The surface this binder covers is a patch of strands and loops, where acidic side chains sit beside nonpolar ones and neighboring loops expose arginines, a tryptophan and a glutamine. It belongs to a DUF3558 domain-containing protein from Actinophytocola, and the sequence here may be just one domain of that protein. None of the binders below has been made or tested, so every structure and binding effect is a prediction.

Target sequence: MPTDGAPKVNDPLETTKFQENPCLTLTSDQSEGIFGISPSGQGYTDTLGNGCKWKNEESRAQADVVFLDKNPRGLSAEYAVNEDGRWVLFEELTVAGYPAVIRGQVDRRPDGICTVVVGASDELSYEVVVQQSSDRVGTTDPCVVAADVAGETVKTIKAG

Starting design, an 81-residue helical minibinder: MKSVEEKLKEIRNLAKERGLNNKELIEAVLDAVASKKYTEEEIEEAKKQLAILFPDRQVNKIITDGMKNGESKEEVLKKLK

Backbone model:
């Protein structure tokens, strides 16, 4: 059961292979749609889980996907931090039918950065971070871009 | 001379005692760690303590990158505004 006011995930995503290789969460067609080119994903390991980074080196546009599986509370962890007053940015949304939040301890939207956390199950969430291209910072809402990228990742994960 | 680990644990205790907000906590951390370069071992230990202090991975990354590069408090704060 979710805690701290987090919504329940009624149709949990099957995430095992994506947790093992987060670079599978965006296809080359999806990354081309996002970046205008299809950059190779670069996998990495974070203190909280495995991730992947896609970067357009010319424009500096970037997206990261990180599975937060080393802290297995799903969105409940995000809501707990919000109850403690630690998110200065905290906005609920739905991403491709899944509960999600936009959040940050610092509002980085003026720098073209936004983080969306998607609830994959009641016990697992993943973070999508977007950095806009240098020429779009201050002109478009990076959180719209982050939500769109997160939606693409949900579609990919649902397709298997 | 206190280690990075000891300094960050003291800041964690101070933040709990005084109820520091995000900005106050960031500044306290930067007062303790800025303007000095650190070994890789010190950086890895700092990451563990920073993950407890800051749930936002972007804040942690900016601070640890600053520690790797010996950035000043002002340099790091520009990235966190």
């Amino acid at each position: 059961m979710p805690t701290d006011g987090a919504p329940k995930v009624n149709d949990p995503l099957e995430t095992t292979k994506f947790q093992e290789n987060p670079c599978l969460t965006l296809t080359s067609d999806q990354s081309e749609g996002i970046f205008g080119i299809s950059p190779s994903g670069q996998g990495y390991t974070d203190t909280l889980g495995n991730g992947c980074k896609w970067k357009n080196e010319e424009s500096r546009a970037q997206a990261d996907v990180v599975f937060l599986d080393k802290n297995p509370r799903g969105l409940s962890a995000e809501y707990a931090v919000n109850e403690d007053g630690r998110w200065v940015l905290f906005e609920e949304l739905t991403v491709a039918g899944y509960p999600a939040v936009i959040r940050g301890q610092v509002d980085r939207r003026p720098d073209g950065i936004c983080t969306v956390v998607v609830g994959a199950s009641d016990e697992l969430s993943y973070e999508v971070v977007v950095q806009q291209s240098s020429d779009r910072v201050g002109t478009t809402d990076p959180c719209v871009v982050a939500a769109d990228v997160a939606g693409e990742t949900v579609k990919t994960i649902k397709a298997g | 001379m206190k280690s990075v680990e000891e300094k960050l644990k003291e800041i964690r205790n101070l933040a709990k005692e005084r109820g520091l907000n995000n900005k106050e906590l960031i500044e306290a951390v930067l007062d303790a760690v800025a303007s000095k370069k650190y070994t890789e071992e010190e950086i890895e230990e700092a990451k563990k303590q920073l993950a407890i202090l800051f749930p936002d991975r972007q804040v942690n990354k900016i601070i640890t990158d600053g520690m790797k590069n010996g950035e000043s408090k002002e340099e790091v704060l520009k990235k966190l505004k």

In the starting model, the binder's Asn22, Leu53, Phe54, Pro55 and Asp56 gather around the target's Arg86, Trp87 and Gln105. Next to them, the binder's Arg57 forms salt bridges with the target's Asp46 and Glu127. Each variant makes substitutions in the binder and is compared with the working design, meaning the best one so far.

The first variant is Asp56Leu, and its predicted effect is strongly negative. The binder's Asp56 lies in a loop, resting against the target's Trp87 and Gln105 and hydrogen bonding to Gln105 through both backbone and side chain. Leucine is similar in size but has no polar atoms in its side chain. That may be why the variant has no reliably modelled position on the target.

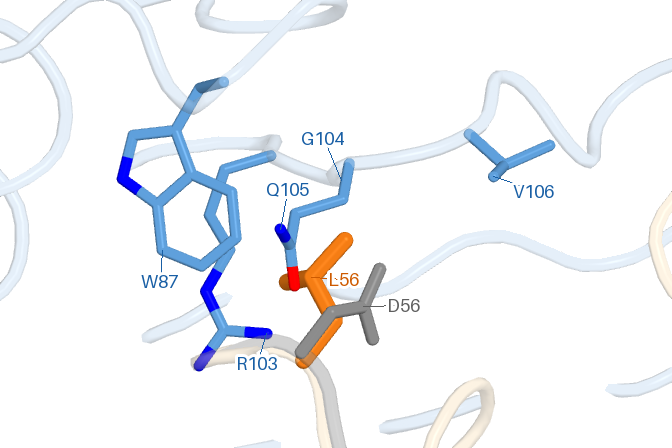
Asp56Leu laid onto the earlier design's pose, with the old side chain in gray, the new one in orange and target residues, including Trp87 and Gln105, in blue. The close-ups each come from a single predicted structure, whose polar contacts are dashed; a bond that most other predictions lack is treated as absent in the text.

Leu53Phe has an essentially neutral predicted effect. This residue in the binder's third helix bonds to the target's Arg86 through its backbone, which phenylalanine does equally well. A hydrogen bond from the binder's Asn22 to Arg86 disappears at no evident cost. With no gain to keep, leucine stays.

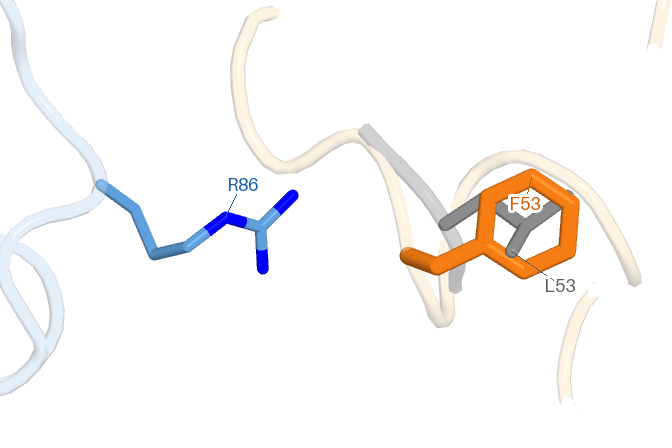
Leu53Phe beside the target's Arg86.

For Pro55Lys, the predicted effect is negative. The binder's loop proline nestles against the target's Val81, Trp87 and Gln105. Lysine keeps the first two contacts and trades the packing on Gln105 for a backbone hydrogen bond. Proline's compact ring, which also stiffens the loop, seems to be worth more than that bond.

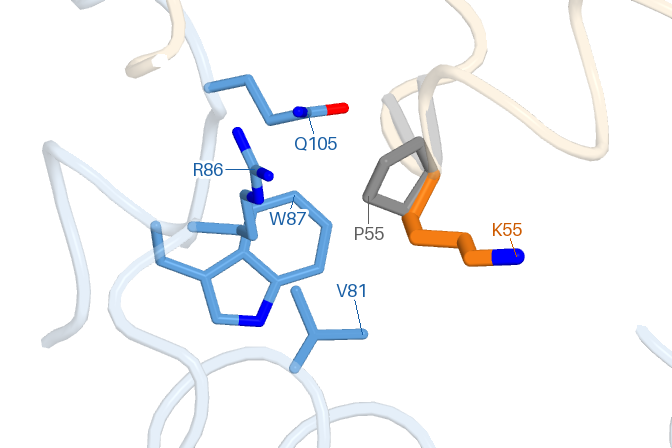
Pro55Lys with the target's Val81, Arg86, Trp87 and Gln105.

Leu53Gln and Phe54Glu together have a large negative predicted effect. The backbone at binder position 53 bonds to the target's Arg86, and Phe54 lies against the target's Gln105; after the change, no dependable complex emerges. Making two adjacent hydrophobic residues polar may unsettle the junction of helix and loop, though their separate shares are unknown.

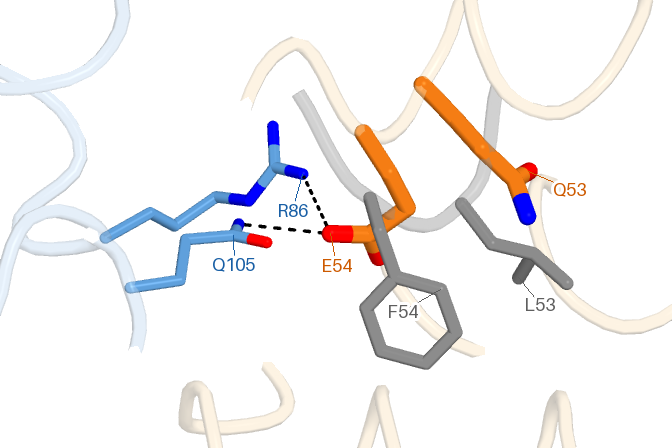
Leu53Gln and Phe54Glu near the target's Arg86 and Gln105.

Pairing Pro55Glu with Lys79Gln also gives a strongly negative predicted effect, and the binder's placement becomes uncertain. Lys79, in the binder's fifth helix, meets the target's Arg108 through a backbone bond that glutamine could in principle keep. Losing the proline ring against the target's Trp87 is therefore the likelier cause, although the pair does not isolate it.

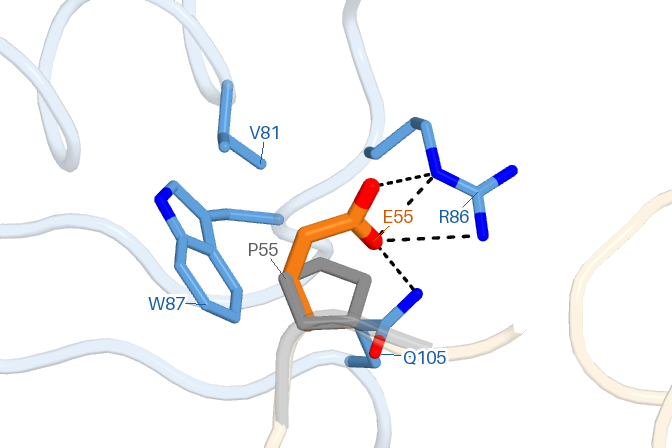
Pro55Glu with the target's Val81, Arg86, Trp87 and Gln105.

With Arg18Glu, the predicted effect is about nil. Neither side chain at this position in the binder's first helix makes a lasting contact with the target, which probably explains why the charge reversal matters so little. The starting sequence remains the working design.

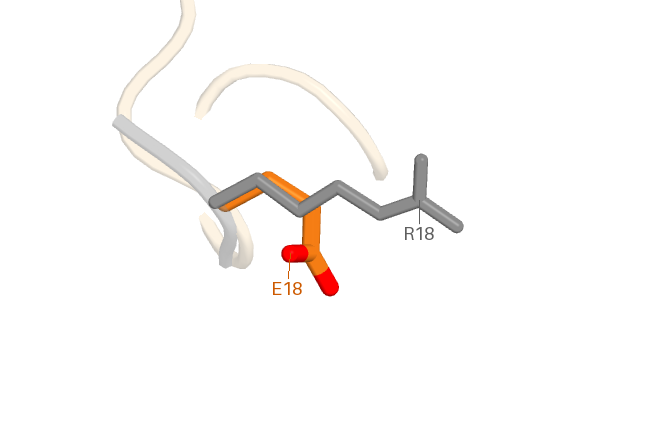
Arg18Glu, with no target residue close enough to be drawn.

Gln58Val comes with Leu80Phe, and their predicted effect is positive. In the binder's fourth helix, Gln58 packs against the target's Val129, whereas the shorter valine only brushes Arg108, Ile113, Thr115 and Val129. Binder position 80 grazes the target's Val106 both before and after.

Around them, the backbones of the binder's Ile52 and Leu53 gain hydrogen bonds to the target's Arg86 and Gln105, respectively, and the binder's Arg57 gains one to the target's Tyr44. The binder's Asn22 loses a bond to Arg86, and its Phe54 leaves Gln105. A small nonpolar residue at 58 may let the binder settle differently, but neither substitution is tried alone. Both enter the working design.

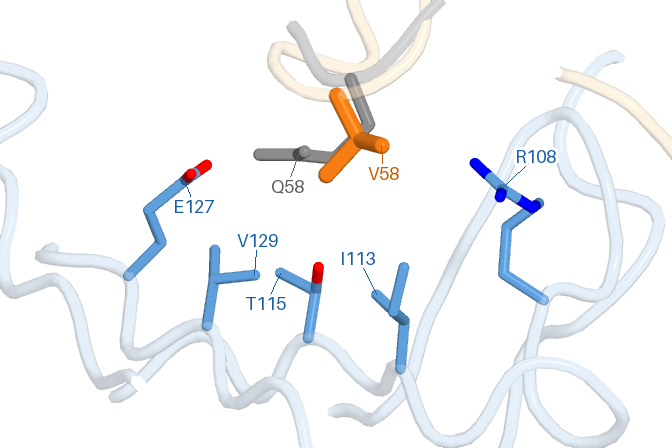
Gln58Val among the target's Arg108, Ile113, Thr115, Glu127 and Val129.

The predicted effect of Asn22Leu with Arg57Val is sharply negative. In the working design, Asn22 of the second helix hydrogen bonds to the target's Arg86 and Gln105. The binder's Arg57 pairs with the target's Asp46 and Asp64 and stretches across Leu48, Val66 and Glu127. Neither replacement can make those polar contacts, and no convincing arrangement of the complex is found. Valine's lack of charge and reach is a plausible cause, but leucine may contribute.

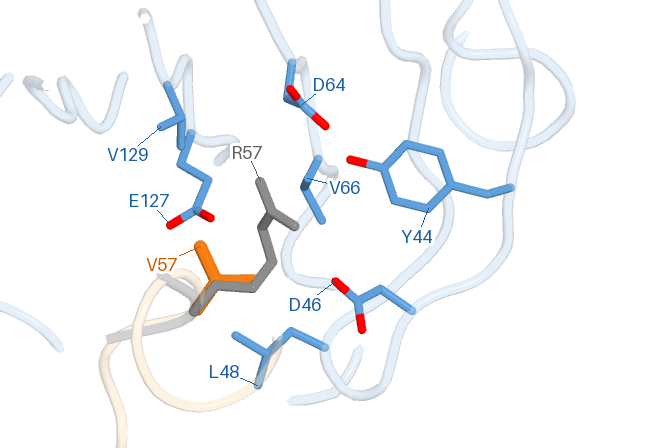
Arg57Val facing the target's Tyr44, Asp46, Leu48, Asp64, Val66 and Glu127.

Asp56Ile plus Lys81Ala has a strongly negative predicted effect and leaves the binder without a well-defined position. Lys81, at the binder's end, has only a glancing contact with the target's Asp111. Isoleucine at 56, like leucine earlier, cannot bond to the backbone of the target's Gln105 through its side chain, which suggests the same weakness.

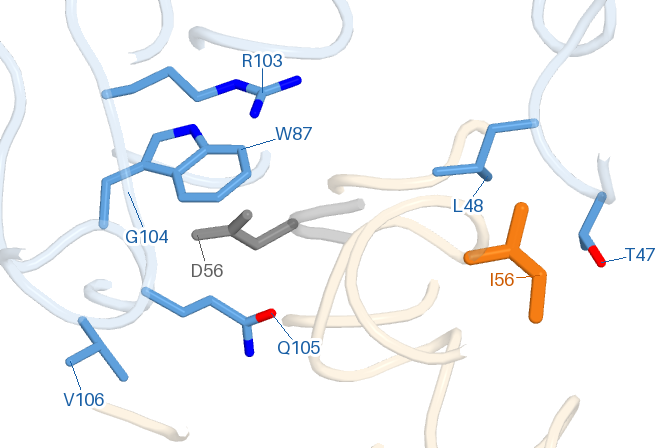
Asp56Ile laid onto the earlier design's pose, near the target's Trp87, Gly104 and Gln105.

When Pro55Lys is combined with Lys79Glu, the predicted effect is negative. Glutamate keeps the backbone bond to the target's Arg108 but forms no salt bridge with it. Lysine at 55 still touches the target's Trp87 and adds a backbone bond to Gln105, yet gives up proline's packing on Arg86 and Gln105. The binder's Ile52 and Leu53 lose their recently gained bonds, while its Phe54 and Phe80 pick up some packing. The earlier result for Pro55Lys alone suggests that it could account for the decline.

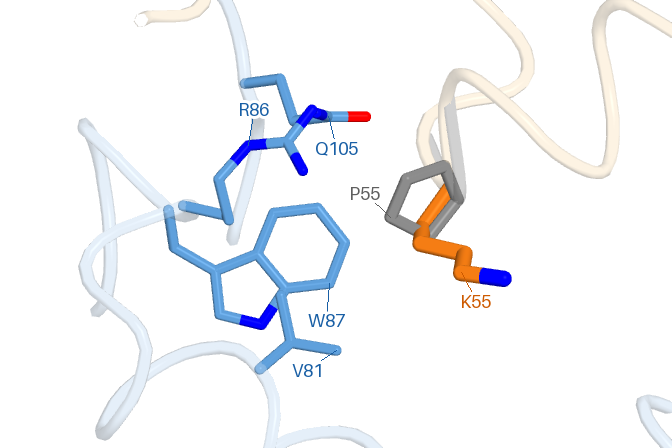
Pro55Lys alongside the target's Val81, Arg86, Trp87 and Gln105.

Tyr38Phe and Phe80Leu yield a positive predicted effect. Binder position 38, in a loop, makes no consistent target contact either way. The restored Leu80 now packs against the target's Val106, which phenylalanine only grazed. The binder's Asn22 gains packing on the target's Arg86 and Val88 while losing its bond to the Arg86 backbone. The binder's Arg57 gains the target's Val129 and lets go of Tyr44 and Asp64.

A better fit at 80 is possible, but the starting design also had leucine there with only slight contact, so an indirect role for Phe38 remains open. Both substitutions are carried forward, along with Val58.

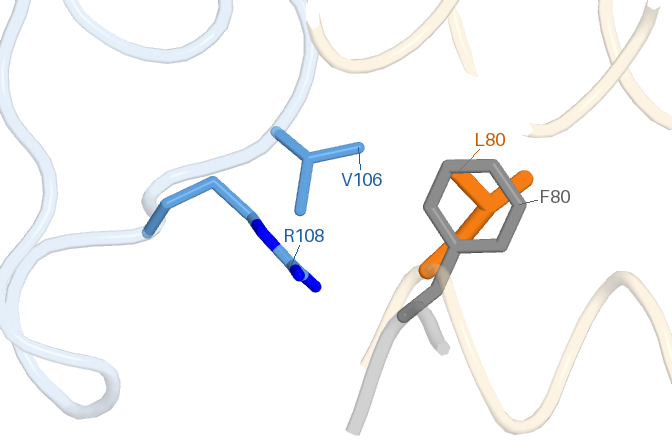
Phe80Leu next to the target's Val106 and Arg108.

Asn22Ala has a positive predicted effect. Asparagine hydrogen bonds to the target's Gln105 and packs against Arg86, Val88 and Gln105, while alanine keeps only the packing on Arg86 and Gln105. The binder's Ile52 and Leu53 also lose backbone bonds to Arg86, and its Pro55 leaves the target's Val81. These contacts do not explain the gain. Alanine may stabilize the helix or spare the cost of burying a polar group. It joins the working design.

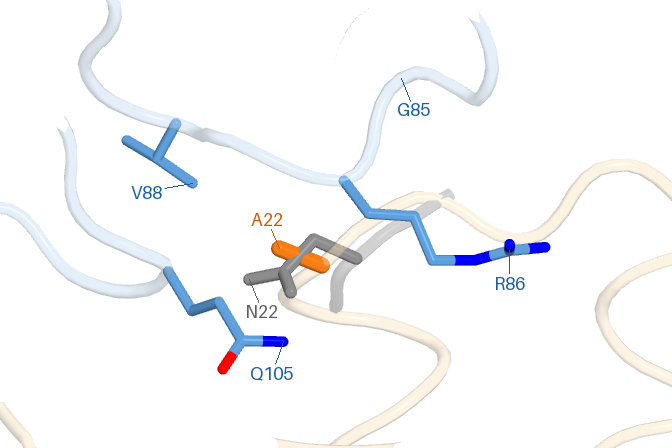
Asn22Ala against the target's Gly85, Arg86, Val88 and Gln105.

For Leu25Tyr with Val58Leu, the predicted effect is heavily negative. In the binder's second helix, Leu25 just reaches the target's Arg86 and Gln105, and tyrosine packs against Arg86. Leucine at 58 likewise turns a light touch on the target's Val129 into firm contact. However, the binder's Arg57 loses Val129, and its Asn60 loses the target's Leu48. The added bulk may displace useful neighbors.

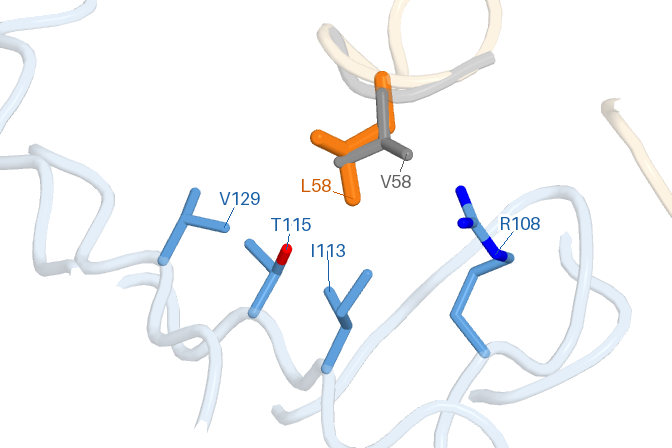
Val58Leu among the target's Arg108, Ile113, Thr115 and Val129.

Leu25Trp on its own produces a negative predicted effect. Tryptophan packs against the target's Arg86, and the binder gains a salt bridge from Lys16 to the target's Asp84, plus backbone bonds from Ala22 to the target's Gly85 and from Ile52 to Arg86. Yet Ala22 loses its packing on the target's Gln105. As with tyrosine, a large ring may shift the helix, so extra contacts need not mean a better fit.

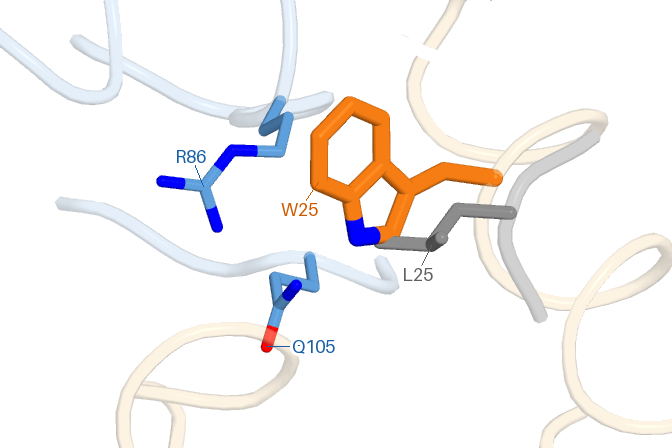
Leu25Trp beside the target's Arg86 and Gln105.

Arg57Ile with Val58Ser has a large negative predicted effect, with no trustworthy model of the complex. Isoleucine cannot replace arginine's salt bridges to the target's Asp46 and Glu127, and serine puts a hydroxyl near the target's nonpolar Ile113 and Val129. Both variants lacking Arg57 fare badly, which points to its importance, though each carries a second substitution.

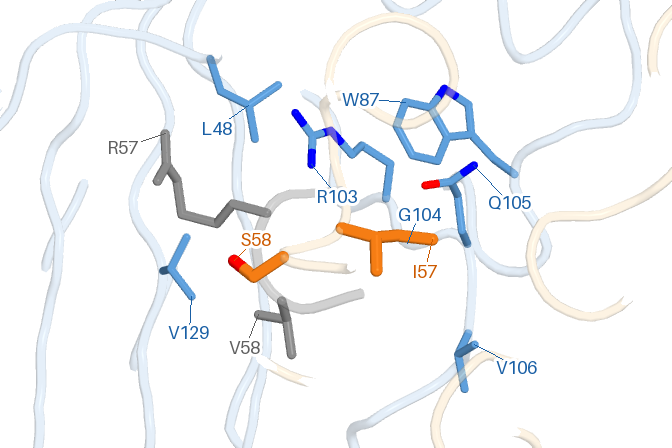
Arg57Ile and Val58Ser laid onto the earlier design's pose, near the target's Leu48, Gln105, Val106 and Val129.

The best design overall carries Asn22Ala, Tyr38Phe and Gln58Val, with position 80 back at leucine. Its interface is modelled with confidence, and its predicted effect relative to the start is strongly positive.

Final design: MKSVEEKLKEIRNLAKERGLNAKELIEAVLDAVASKKFTEEEIEEAKKQLAILFPDRVVNKIITDGMKNGESKEEVLKKLK

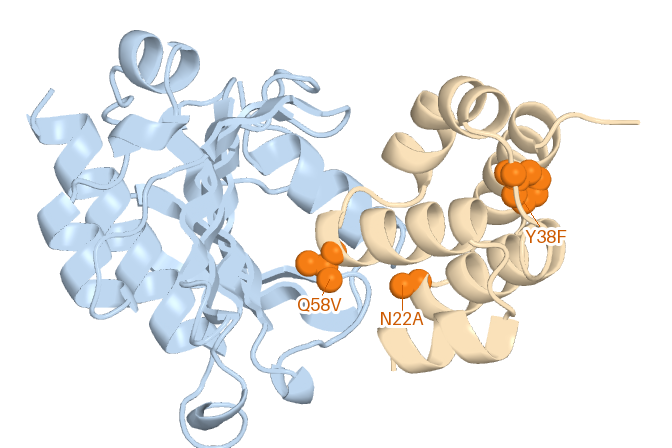
The whole final complex, with the target in pale blue, the binder in pale orange and the side chains that differ from the start as orange spheres.

Against this target, the predictions favor an interface centered on binder positions 55 to 57. Proline at 55 rests on the target's Trp87 and Gln105, and aspartate at 56 bonds to the Gln105 backbone. Arginine at 57 reaches across the target's Leu48, Val66 and Val129 to pair with Asp46 and Glu127. Around this center, the favored design uses backbone bonds from binder positions 15, 20, 53 and 79 to hold the target's Arg86, Gln105 and Arg108.

Modest side chains are favored nearby: alanine at 22, leucine at 25 and, with less direct evidence, valine at 58 and leucine at 80. The predictions argue against large aromatics at 25, lysine or glutamate at 55, hydrophobic replacements at 56 or 57, and making 53 and 54 polar together.